# Redesigning a minibinder against an archaeal protein

The target was a PD-(D/E)XK endonuclease-like domain-containing protein from a Thermoprotei archaeon.

Target sequence: MSRRKRRRENSLTSIEIRKILELFQYARYARLRYREKKAFHVTELARSITSPRSHGRANGAEVGRKAHSEIWSLDPYVVLQEDEVALPFPLAAEVRVEDREYIVYGVPDLIKFVRSTPVEVYEFKSYSIADKYSITQTQIYAWLCHKCFNSYPKAFLVLGWNGRKYSRKIEVKYDIKEVEEELKKAVMKILGC

Starting binder sequence: RNPFMIDKVKQFIKLLAKALKKANSEDDKKLVRELFDLLLEVYGLSPEEVKELKKVFDDILNS

The predicted pose of the binder on its target:
Amino acid sequence: MSRRKRRRENSLTSIEIRKILELFQYARYARLRYREKKAFHVTELARSITSPRSHGRANGAEVGRKAHSEIWSLDPYVVLQEDEVALPFPLAAEVRVEDREYIVYGVPDLIKFVRSTPVEVYEFKSYSIADKYSITQTQIYAWLCHKCFNSYPKAFLVLGWNGRKYSRKIEVKYDIKEVEEELKKAVMKILGC
Amino acid sequence: RNPFMIDKVKQFIKLLAKALKKANSEDDKKLVRELFDLLLEVYGLSPEEVKELKKVFDDILNS
């Protein structure tokens, strides 16, 4: 058998390490800039895009911000070949709004990499119904993968996730230009423009 | 608290430890150590999780 255990072939090069370090440094920087209203988290942007009101935060119930997702893990049905790695991976990238740059940042639940290129990106939800918020959130994570890696990963929304299995896995289609335009609108709305 | 996420982060840390052991230059070793420290910061880990992951890293380096 010519196949070898990952130990022999799964080694990061210094170029890959340098790239990852730069990405993580920028994601950390974005989190620091959040308090200055210079960076916005994917979840608040997705909420802004999909909220029916500017007061959106008063949607009756507080966002069910964790009651159901408190216990989550990656579905074992994310199948990996030997040259693939799947990780939660912090990302941040810029969007320009009226000659000013703002940072969009977040941590996709999972990115599947083939030789340092994202090929799939995943969002997991404990509830079973695909809503516009979770679809939009997934699309923004694909946009981040594109901005950070110049890639067009397949984007998946995994629903009914209970820590071991899921009810549905939906491929989410996206267009980079459309996502970016929605992000610009969301930033302006959050800033009160 | 999410054992699956911690398991994936442990796999990442194992890759970093391998890279550190293979590093041929002090610059490369510094890059790996910087990435390891930053990784522990950006995932929002508890102090207990950080301690556990540091032990995983050290155990591989000393094996």
């Amino acid at each position: 058998m010519s196949r070898r255990k990952r130990r022999r072939e799964n080694s990061l090069t210094s170029i890959e390490i340098r790239k990852i370090l730069e990405l993580f440094q920028y994601a950390r920087y974005a989190r620091l800039r959040y308090r200055e209203k210079k960076a916005f988290h994917v979840t608040e942007l997705a909420r802004s895009i999909t909220s029916p009101r500017s007061h959106g935060r008063a949607n009756g119930a507080e966002v069910g911000r964790k009651a159901h997702s408190e216990i989550w893990s990656l579905d074992p049905y994310v199948v990996l070949q030997e040259d693939e790695v799947a990780l939660p991976f912090p990302l941040a990238a810029e969007v320009r709004v009226e000659d000013r740059e703002y940072i969009v940042y977040g941590v996709p639940d999972l990115i599947k990499f083939v030789r340092s290129t994202p090929v799939e990106v995943y969002e997991f939800k404990s509830y079973s119904i695909a809503d516009k918020y979770s679809i939009t959130q997934t699309q923004i994570y694909a946009w981040l993968c594109h901005k950070c890696f110049n890639s067009y990963p397949k984007a998946f929304l995994v629903l009914g996730w209970n820590g071991r299995k899921y009810s549905r896995k939906i491929e989410v289609k996206y267009d980079i230009k459309e996502v970016e335009e929605e992000l610009k609108k969301a930033v302006m709305k959050i800033l009160g423009c | 608290r999410n054992p699956f996420m911690i398991d994936k982060v442990k796999q990442f840390i194992k890759l970093l430890a391998k890279a550190l052991k293979k590093a041929n230059s002090e610059d490369d070793k510094k890059l790996v150590r910087e990435l390891f420290d930053l990784l522990l910061e950006v995932y929002g880990l508890s102090p207990e999780e950080v301690k556990e992951l540091k032990k995983v890293f050290d155990d591989i380096l000393n094996s």

All structures and binding effects described here were computed rather than measured.

## 1. L39R

The replacement L39R was predicted to be severely damaging. Leu39, in the binder's second helix, had rested against target Phe24, whereas the mutant could not be placed reliably. A long, charged side chain probably suited this aromatic surface poorly.

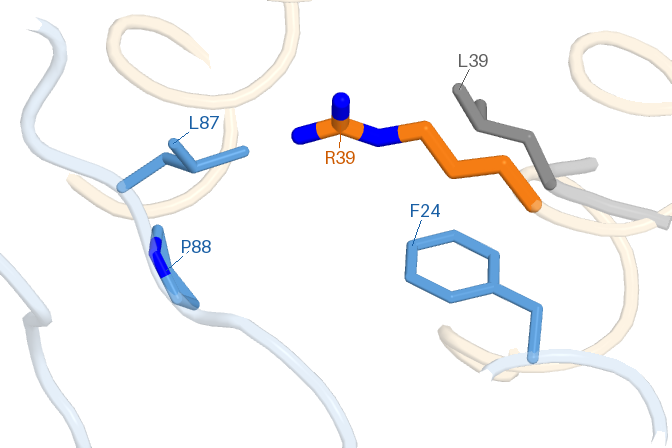
L39R near target Phe24, Leu87 and Pro88, with the old side chain gray, the new one orange and target residues blue. Throughout, dashed lines are the polar contacts of just the one model drawn; the text counts only contacts that most of the models share.

## 2. R1Q/F4V/L35E

The R1Q/F4V/L35E mutant was predicted to bind more weakly than the starting design. Binder Leu35, in the second helix, had contacted target Ile17, Ile20, Leu21 and Phe24; in a shifted pose, glutamate only grazed target Gln25. Binder residue 4 left target Ser73 and brushed Asp75, while binder residue 1 had no stable contact in either form. A charge facing the hydrophobic patch was a plausible cause, though not tested alone.

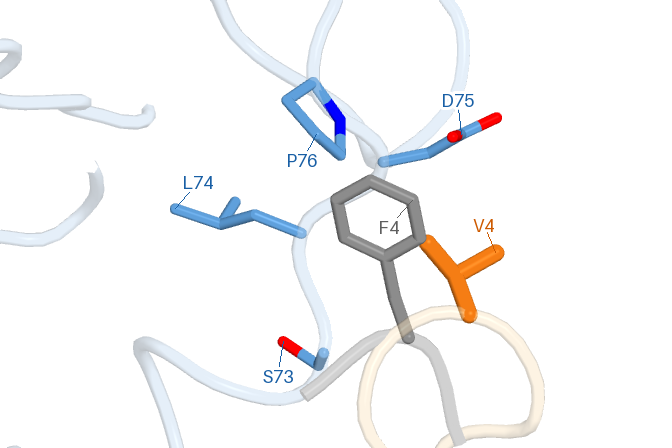
F4V beside target Ser73, Leu74, Asp75 and Pro76.

## 3. L39Y

L39Y was predicted to weaken binding greatly. Binder Leu39 had touched target Phe24, but tyrosine gave no dependable pose. Like arginine, it may have been too large or polar for this site.

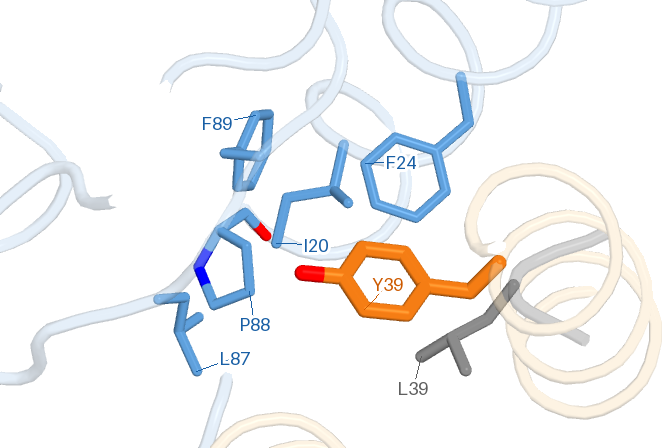
L39Y laid onto the earlier design's pose, near target Phe24, Leu87 and Pro88.

## 4. F12Y/K18L/K22R

By the model, F12Y/K18L/K22R was less likely to bind. In the binder's first helix, Phe12 had nestled among target Ile20, Phe24, Leu87 and Phe89, while the two lysines reached target Asn10 and Ser11. The mutant's placement was uncertain. Burying a hydroxyl among nonpolar groups may have been costly, but the other replacements could also have contributed.

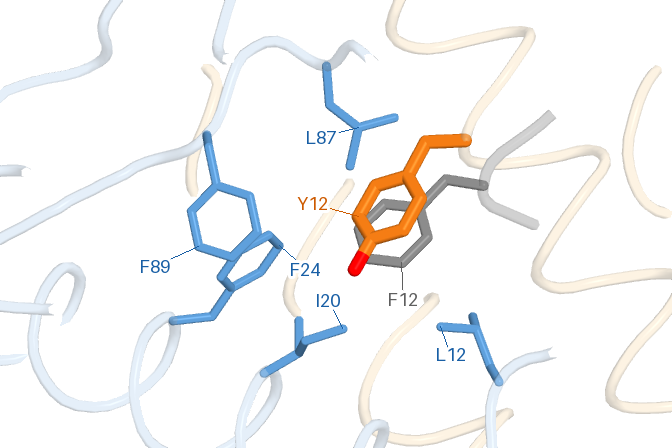
F12Y among target Leu12, Ile20, Phe24, Leu87 and Phe89.

## 5. R1A/N2F/L38F

Together, R1A/N2F/L38F were predicted to diminish binding. In the binder's opening loop, Arg1 had lacked a steady partner and Asn2 had touched target Trp72. Binder Leu38, in the second helix, had lain against target Leu21, Phe24, Gln25 and Arg28. Phenylalanine might have crowded that site, but without a trustworthy pose the cause remained unresolved.

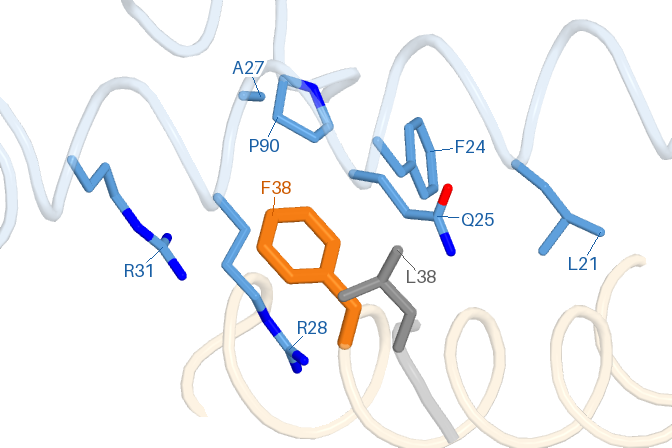
L38F beside target Leu21, Phe24, Gln25 and Arg28.

## 6. K22H/L38R/E41P

The K22H/L38R/E41P mutant was predicted to bind far more weakly, and no convincing complex emerged. The replacements altered the binder's contact with target Ser11, put a positive charge where leucine had met target Phe24 and Arg28, and removed binder Glu41's salt bridge to that arginine. Proline could also have distorted the second helix. These effects could not be separated.

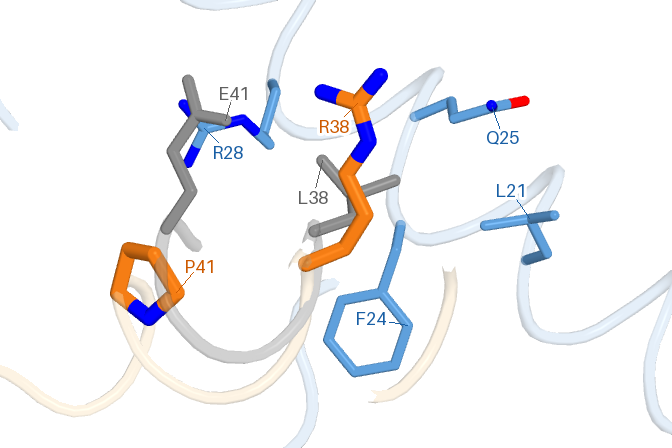
L38R/E41P near target Leu21, Phe24, Gln25 and Arg28.

## 7. L15V/L16M/L39Q

L15V/L16M/L39Q was predicted to be damaging, so the starting sequence remained the best design so far. The pose moved, and binder positions 15 and 16, in the first helix, lost touch with the target loop bearing Asn10 and Leu12. Binder Gln39 still met target Phe24, but with a polar side chain. Either change could have mattered.

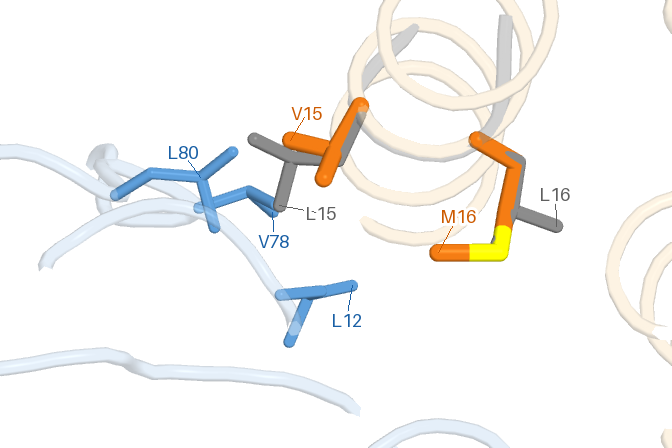
L15V/L16M with target Leu12, Val78 and Leu80, the old binder laid onto the new pose.

## 8. V9I/E34I/V42L

V9I/E34I/V42L was predicted to strengthen binding greatly and became the best design so far. In the binder's second helix, Leu42 retained valine's contacts with target Phe24 and Pro90 and its backbone hydrogen bond to target Arg31, while adding packing against target Ala27, Arg28 and Arg31. Binder Ile9 and Ile34 only skimmed target Pro88 and Leu21, respectively.

The pose also shifted: binder Asn2 left target Trp72, binder Phe4 reached target Phe124 and Trp161, and binder Asp28 hydrogen-bonded to target Ser14. Leucine's longer reach offered one explanation, although the three replacements were made together.

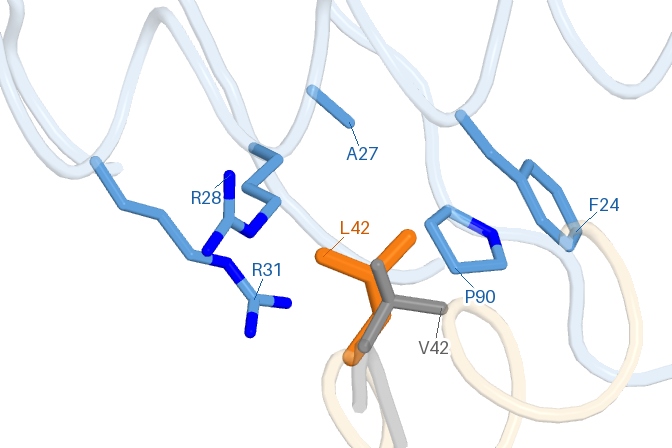
V42L among target Phe24, Ala27, Arg28, Arg31 and Pro90.

## 9. L15K

Added to mutant 8, L15K was predicted to diminish binding sharply. Binder Leu15 had packed against target Asn10 and Leu12. Lysine instead hydrogen-bonded to the backbone of target Asn10 and touched Val85. The new bond apparently could not repay the loss of hydrophobic packing on this loop.

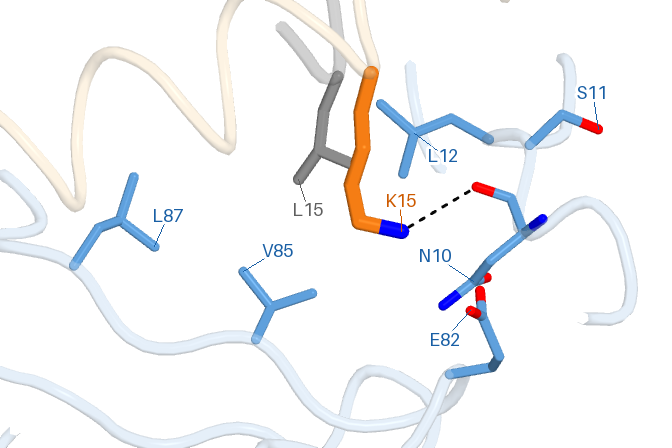
L15K near target Asn10, Leu12 and Val85.

## 10. L42A

The L42A mutant was much less likely to bind, by the model. Alanine kept only the contact with target Phe24, giving up Ala27, Arg28, Arg31 and Pro90 along with the hydrogen bond. This single replacement supported the inference that binder position 42 needed enough bulk to span the target's helix and neighboring loop.

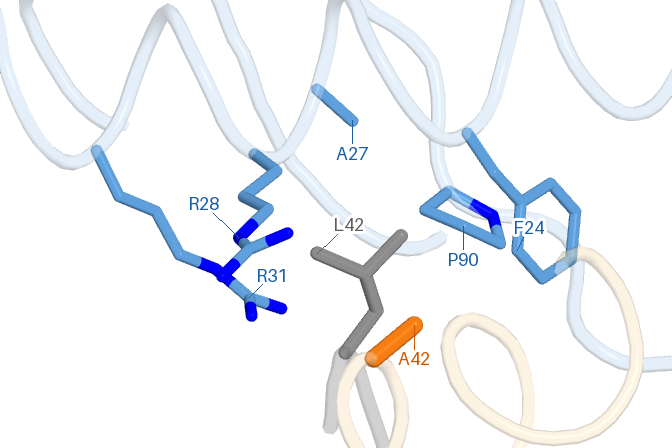
L42A with target Phe24, Ala27, Arg28, Arg31 and Pro90.

## 11. V32M

Weaker binding was predicted for V32M. Both side chains, projecting from the binder's second helix, contacted target Ile17, so the local contacts did not explain the result. Compact valine may have fitted more easily than flexible methionine.

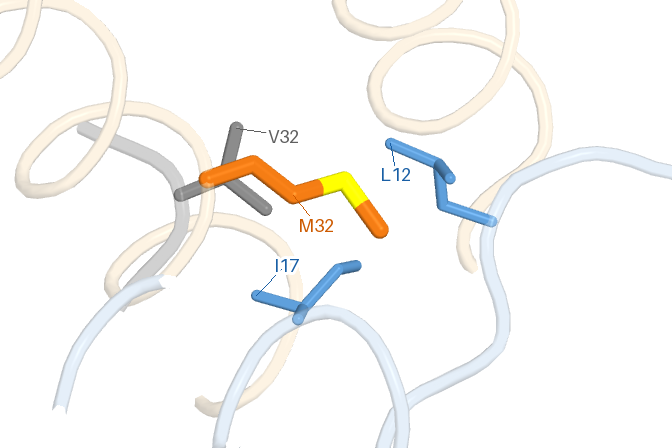
V32M beside target Leu12 and Ile17.

## 12. A19T

A19T was predicted to be advantageous and was carried forward. Ala19, in the binder's first helix, had scarcely reached target Leu12 and Ile17. Threonine packed against both and against target Ser11, and hydrogen-bonded to the backbone of Leu12. Its methyl and hydroxyl groups probably suited a site offering both nonpolar side chains and exposed backbone. The predicted gain came despite binder Phe12 losing contact with target Phe24 and Phe89.

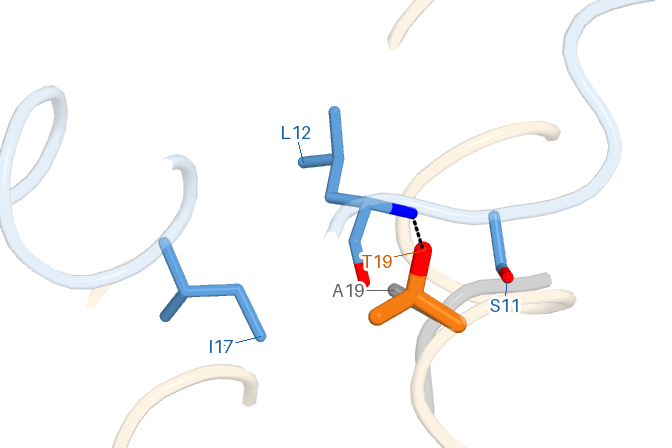
A19T with target Ser11, Leu12 and Ile17.

## 13. L35I

L35I was predicted to boost binding further and joined the best design so far. Isoleucine preserved leucine's contacts with target Ile20, Leu21 and Phe24 and added Ile17. Binder Phe12 also regained target Phe24 and Phe89. Because the two side chains were isomers, the benefit probably arose from shape.

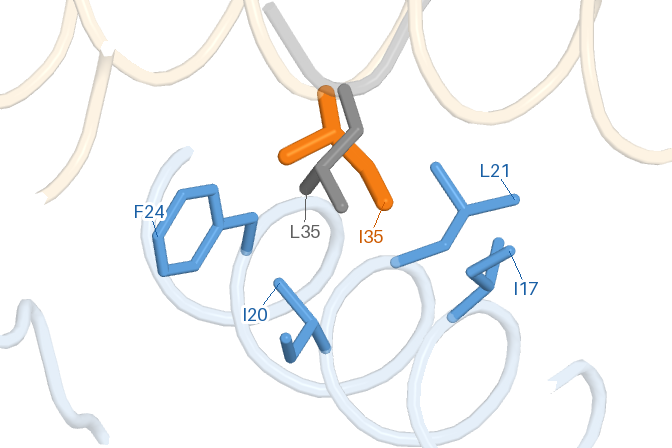
L35I against target Ile17, Ile20, Leu21 and Phe24.

## 14. Y43L

Y43L was predicted to be tolerated, with binding about unchanged, and was not retained. Tyr43, in the binder's second helix, had contacted target Pro88, Pro90 and Val107 and hydrogen-bonded to the Pro88 backbone. Leucine touched only target Pro90, suggesting that tyrosine's additional interactions brought little net benefit.

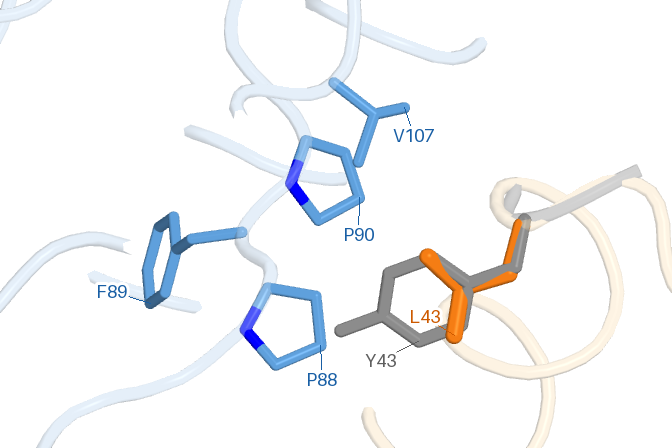
Y43L near target Pro88, Phe89, Pro90 and Val107.

## 15. L39Y

Made this time in mutant 13, L39Y was again predicted to weaken binding. Tyrosine kept leucine's contact with target Phe24, added Pro90 and hydrogen-bonded to the backbone of target Pro88, while binder Phe4 lost target Leu110. Accommodating a larger, more polar side chain may have cost more than the new contacts returned.

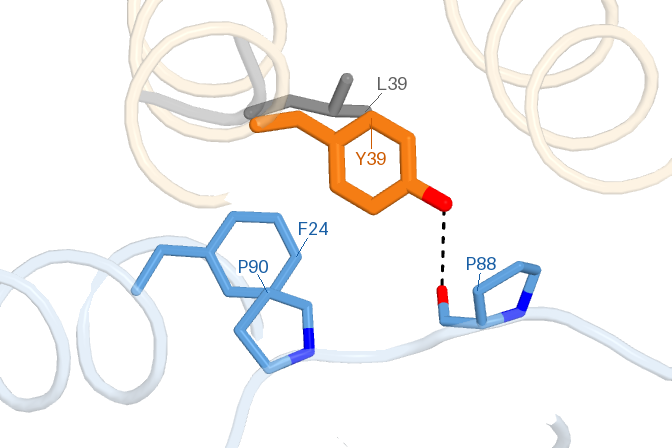
L39Y beside target Phe24, Pro88 and Pro90.

## The final design and the target's preferences

Mutant 13, carrying V9I/A19T/E34I/L35I/V42L, was the best overall. It had a confidently modelled interface and was predicted to bind far more tightly than the starting design.

Final sequence: RNPFMIDKIKQFIKLLAKTLKKANSEDDKKLVRIIFDLLLELYGLSPEEVKELKKVFDDILNS

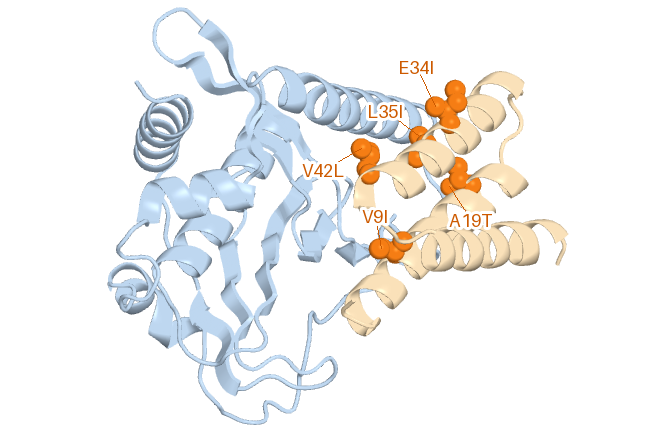
The final complex, with the target pale blue, the binder pale orange and side chains that differ from the start as orange spheres.

The predictions favored aliphatic side chains along the target helix from Ile17 to Arg31. On the binder, these were valine at 32, isoleucine at 35 and leucine at 39 and 42, with Leu38 alongside. The target loop around Leu12 was best served by binder Leu15 and the small, hydrogen-bonding Thr19.

Binder Phe4 and Phe12 covered further hydrophobic surface, while Asp28 and Glu41 formed salt bridges with target Arg18 and Arg28, although none was tested alone. Binder position 43 accepted tyrosine or leucine.

The predictions disfavored positive charge at binder positions 15 and 39, tyrosine at 39, methionine at 32 and alanine at 42. Combined replacements also cast doubt on charge at 35 or 38 and proline at 41. A new hydrogen bond appeared to help only where the side chain also fitted its nonpolar surroundings.